The target is a DUF2147 domain-containing protein.

Target sequence: MWRNPKDNVRVEIKSCGASTCGVVVYASPKAQADARKSGYDTLIGQQLLREFEPIGNGAMRGKVFVPTLKVTLSGTAEFIDARTMRAKGCVLGKVLCKSQIWTRVDTVTAGTSRVSS

Starting nanobody, numbered sequentially along the chain: EVQLVESGGGLVQPGGSLRLSCAASGFTITTKDMIHWVRRAPGKGEELVARILPLIDLTYYADSVKGRFTISADISKNTAYLQMNSLRVEDTAVYYCARPTGSGRYGSLDRDAFHWGQGTLVTVSS

In silico complex, binder last:
């Protein structure tokens, strides 16, 4: 499970047919509310990373979905190490690009399941 | 010289098992190498059978082989494997291992963006 910098969205990286995808498995209450304002009933189950294919050295290329803007961008994901992924999305023929560092979080530890802590 | 060399193919009866090996030569397989097994049966195109990215333990299996085939990589032996169980006649094909090139910029749309082995023949026949 991988979290964005704000930890308001988490995705699972998995195979989706012959390609790789990132599917939302957690969204904060605020992130869900913002998505509803943009016309989405829920973020859970949405593919933020779509149709990713390998391009070598731990990197993949595909599409990135931005729910708040209702757009799909060309994107890359680079697995820097076992816990760190750089996700990058670009518009205007890859002239304008923005990247984020996503970090891996454990899904089975008791510490991650305690909401009141 | 960079090479991927498949081995372990042969003739086997339906229901049998084989383990294919993909040994790297001239380079070291790392956990960032996404290793692919692709097969080509007579009269058919190429089919991606399985794929692994060891760094994050990300695997893919074609629906036709799920539950029967297992891909793995042993970095210490510079080798990837395909364990094939419960083999069927329709599994008869030449099996290739492949990886994206580290220097290539051609992505998955261009066959030249992959380094391919020479293939090993698997024949499943009674």

All structures and effects on binding described here are inferred by computation, and none is measured.

The first mutant pairs K32L in CDR1 with R51V in CDR2, and the predicted loss is large. In the starting binder, K32 lies against target N57 and G58 and hydrogen-bonds to the backbones of G58 and I80, while R51 bonds to the backbone of target A18. Neither new side chain can donate a hydrogen bond, which may matter, but the mutant cannot be placed reliably on the target. The starting sequence remains the working design.

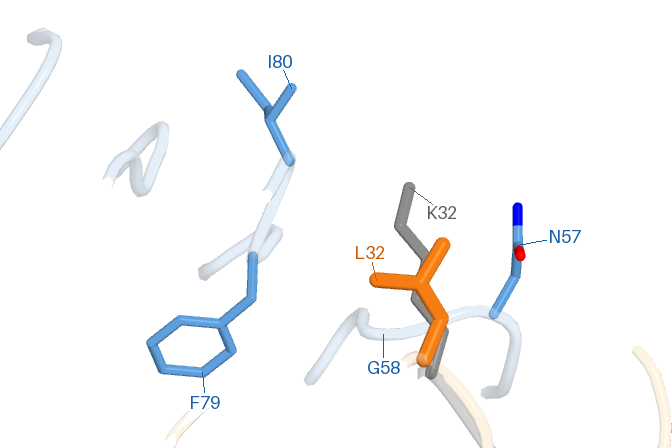
K32L, overlaid on the earlier pose near target N57, G58, F79 and I80, with the old side chain gray, the new one orange and target residues blue. These views use one predicted model apiece and draw its polar contacts as dashes; a bond that most other predictions lack is treated as absent in the text.

M34F in CDR1, together with Y106P in CDR3, is predicted to boost binding. Binder M34 touches target P54 and M60; the phenyl ring keeps both and extends over G56, G58 and A59, small residues that plausibly let a flat ring approach the backbone. Binder P106 rests on target I55 and R61, where tyrosine only grazes R61, and binder R51 picks up target P54. Either edit could be responsible, and both enter the working design.

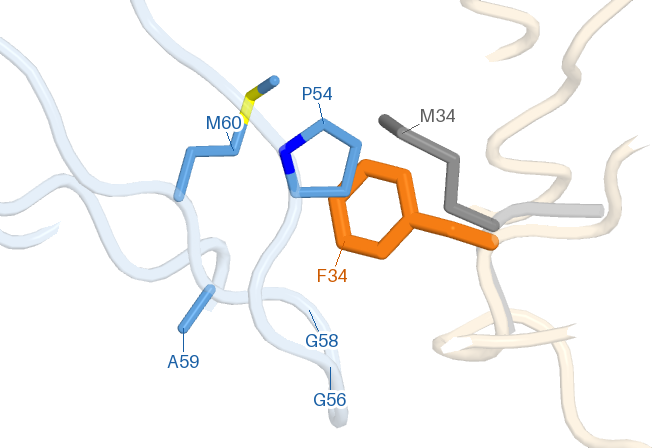
M34F beside target P54, G56, G58, A59 and M60.

Combining F34Y with L55F in CDR2 gives a mutant that underperforms badly in silico. Binder Y34 retains only target P54, and binder H36 loses its contact with that proline. F55 meets the same target residues as leucine: F79, D81 and A82. The contacts thus suggest that the added hydroxyl at 34 fits poorly, though L55F may share the blame.

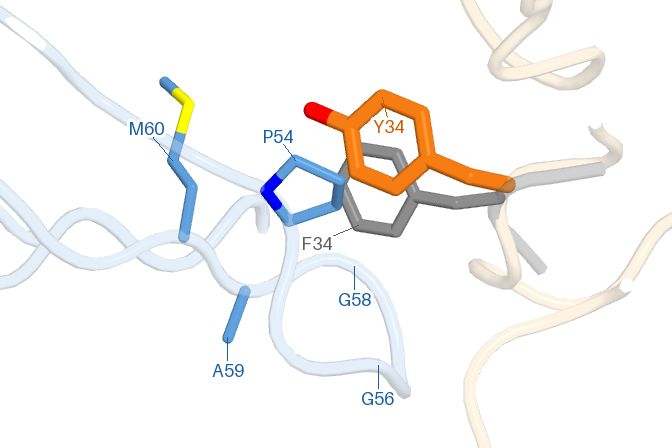
F34Y with target P54, G56, G58, A59 and M60.

For F34I with the CDR2 edit T59H, the predicted effect is strongly negative. Of the ring's target partners, the shorter, branched isoleucine reaches only P54, although binder P100 gains target G56. H59 keeps the backbone hydrogen bond to target S15, so reduced coverage at 34 is the likelier cause.

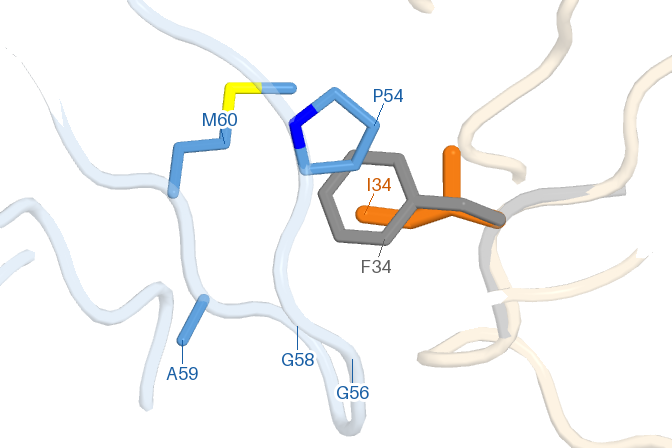
F34I next to target P54, G56, G58, A59 and M60.

L53T, a single edit in CDR2, is inferior by the score. Leucine leans on target F79, whereas the smaller, more polar threonine finds no lasting partner. Binder K32, L58 and P106 also lose their packing with target I80, I13 and I55, respectively, while P100 gains target G56. Hydrophobic bulk beside F79 may help seat the wider interface.

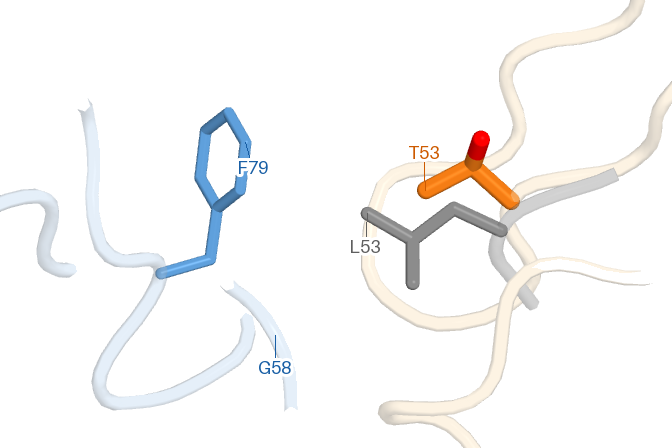
L53T near target G58 and F79.

The CDR3 edit S103R brings a predicted gain. Neither serine nor arginine holds a persistent contact with the target, so the contacts do not explain the result. R103 joins F34 and P106 in the working design.

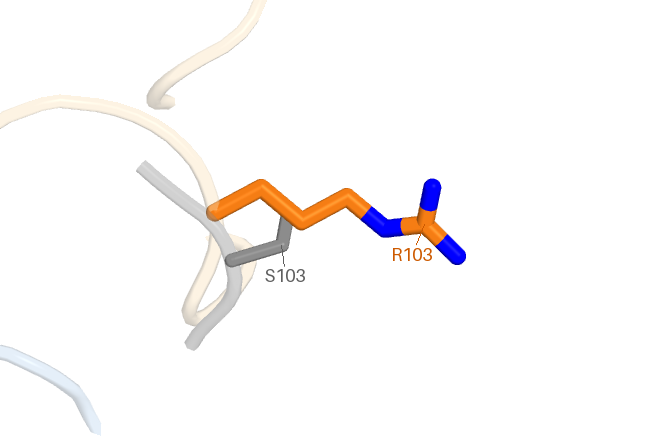
S103R, with no target residue close enough to draw.

P106H is predicted to diminish binding. In the working design, this proline sits against target E53, I55 and R61, while histidine merely brushes R61. Proline's compact ring and restricted backbone may hold CDR3 in a shape that suits these strand residues.

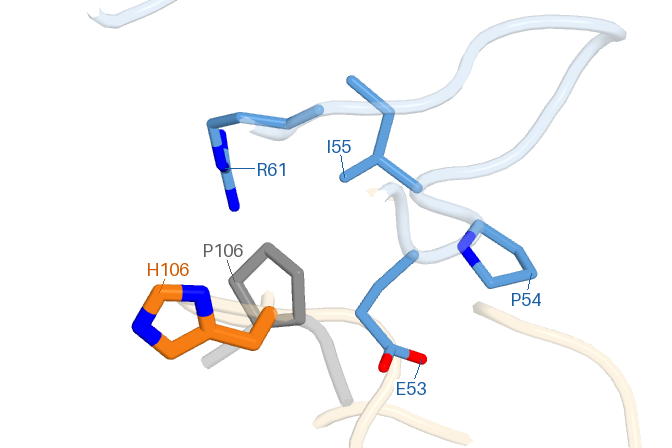
P106H beside target E53, P54, I55 and R61.

The mutant carrying F34S and G102R underperforms in silico. Binder S34 keeps only target P54, and R102 in CDR3 skims target I55, G56, N57, A59 and R61 without settling. Contacts shift elsewhere too: binder P100 gains target P54 and I55, L58 trades target I13 for T20, and K32 and P106 lose packing with target I80 and I55. The new contacts apparently cannot replace those lost.

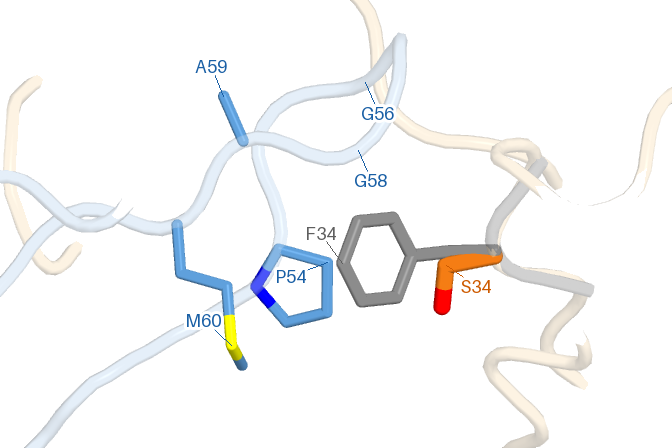
F34S with target P54, G56, G58, A59 and M60.

F34H plus G107F in CDR3 is far inferior by the score. Binder H34 touches target P54 and M60 but misses G56, G58 and A59, suggesting that a polar ring is a poor substitute for phenyl. F107 adds a backbone hydrogen bond to target R61, and binder P100 gains target I55 and G56, but binder K32 and P106 again lose packing with I80 and I55.

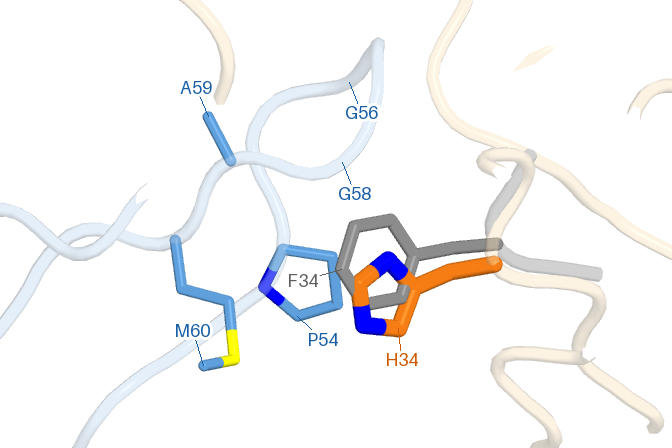
F34H near target P54, G56, G58, A59 and M60.

With L53F and G107H together, predicted binding is essentially unchanged. Binder F53 keeps target F79 and adds G58, H107 meets target E53, and L58 gains target T20. These extra contacts bring no clear net benefit, and neither edit is kept from this mutant.

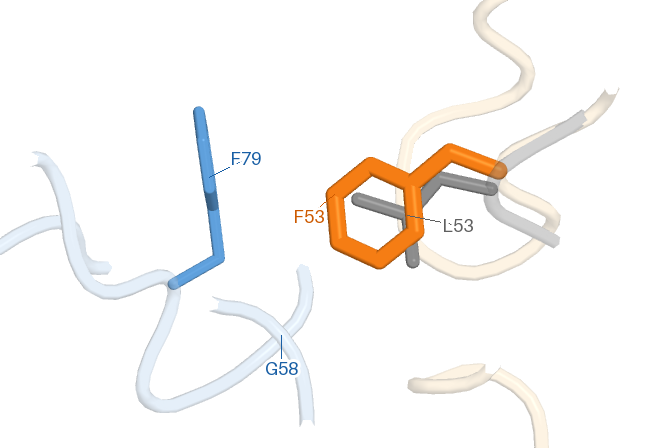
L53F beside target G58 and F79.

G102I and G107K, both in CDR3, produce a predicted loss. I102 only grazes target I55, as glycine does, and K107 finds no stable partner despite the nearby acidic target E53. Binder F34 also loses target G56. The loop may need some of glycine's conformational freedom, though the two edits cannot be separated.

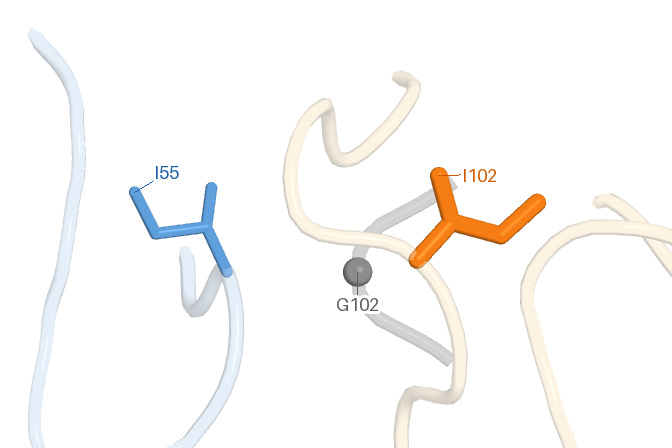
G102I next to target I55.

Pairing L53F with T59Q gives a mutant that outperforms the working design in silico. Binder F53 again spans target G58 and F79, and P100 gains target I55. Q59 preserves the hydrogen bond to target S15, which uses the binder's backbone and needs no particular side chain. Aromatic packing is a plausible contributor, but L53F is neutral alongside G107H, so it cannot take sole credit. Both edits are carried forward.

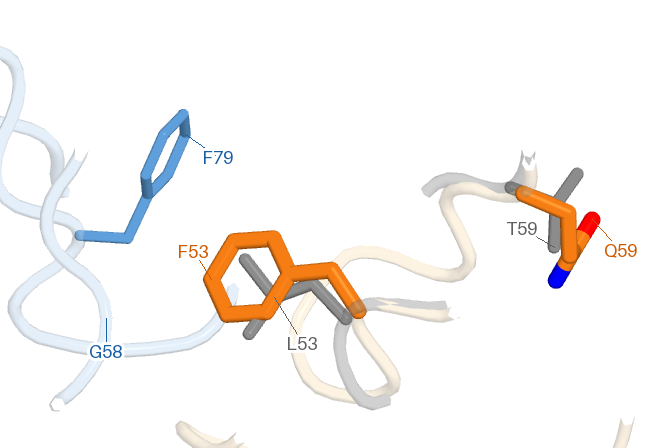
L53F and T59Q, with target G58 and F79.

F34M and F53L restore two starting residues and are predicted to diminish binding sharply. M34 covers only target P54 and M60, and L53 only target F79, so both give up target G58. Binder H36 and R51 also lose target P54, and P100 loses target I55. The two rings seem to support their neighbors' contacts as well as their own.

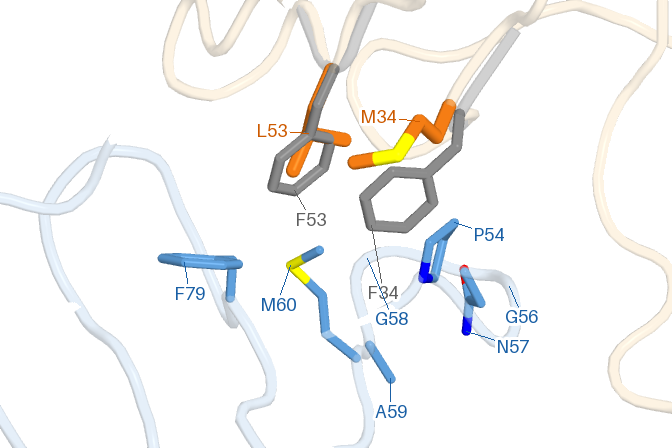
F34M and F53L among target P54, G56, N57, G58, A59, M60 and F79.

The single reversion P106Y has a negative predicted effect. Proline here contacts target E53 and R61, whereas tyrosine makes only glancing contact with R61. This echoes the histidine result and suggests that Y106P contributes to the earlier gain made with M34F.

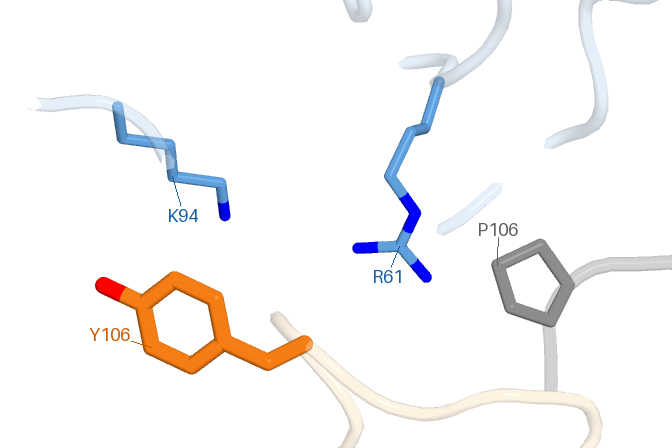
P106Y near target R61 and K94, with the old binder overlaid on the new pose.

F53L combined with S108R in CDR3 underperforms in silico. Binder L53 keeps target F79 but lets go of G58, and position 108 has no steady partner as either residue. Losing the ring is the more visible explanation, although an indirect cost of arginine remains possible.

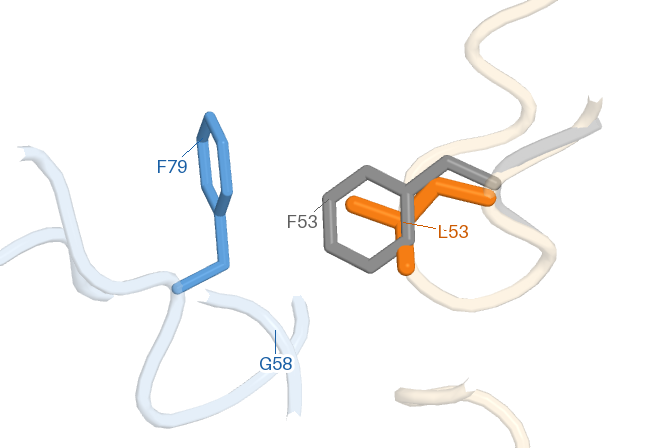
F53L beside target G58 and F79.

R51I on its own gives a large predicted loss. Binder R51 hydrogen-bonds to the backbone of target A18 and lies against target P54; with isoleucine, no dependable bound arrangement emerges. A short, branched hydrophobe presumably cannot bridge these two parts of the target, which also fits the mutant containing R51V. The working design keeps arginine.

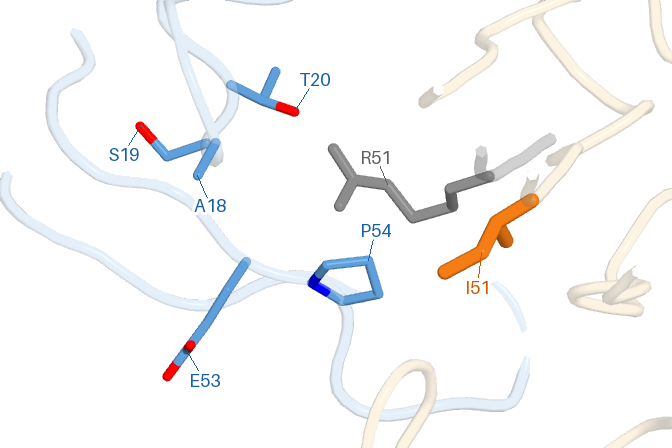
R51I with target A18, S19, T20, E53 and P54.

The best design overall carries M34F, L53F, T59Q, S103R and Y106P. It is far superior to the start by the score, and its interface is modelled with confidence.

Final sequence: EVQLVESGGGLVQPGGSLRLSCAASGFTITTKDFIHWVRRAPGKGEELVARIFPLIDLQYYADSVKGRFTISADISKNTAYLQMNSLRVEDTAVYYCARPTGRGRPGSLDRDAFHWGQGTLVTVSS

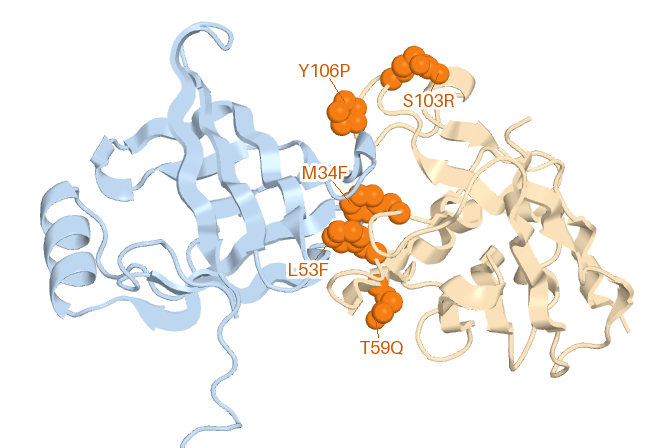
The whole final complex, with the target pale blue, the binder pale orange and side chains that differ from the start as orange spheres.

The predictions favor a binder that covers the target's P54 to R61 segment and neighboring F79 with well-fitted nonpolar rings. That means phenylalanine at binder 34, across target P54, G56, G58, A59 and M60; probably phenylalanine at 53, against target G58 and F79; and proline at 106, against target E53 and R61. They also favor arginine at 51, whose length and hydrogen-bond donors link target A18 and P54, and arginine at 103, for reasons the contacts do not reveal.

Around this core, binder K32, Q59 and G102 hydrogen-bond to target G58 and I80, S15, and I55, respectively. Binder L55 and I56 add hydrophobic contact around target F79, while L58 and Y60 cover target K14, G17 and A18. None of these binder positions is tested alone, so their preferences are less certain.

The predictions disfavor short hydrophobes at 51, threonine at 53, and histidine or tyrosine at 106. Every mutant that replaces F34, whether with a polar ring or a nonaromatic side chain, also shows a predicted loss, though each carries a second edit. Added contacts elsewhere do not by themselves signal better predicted binding.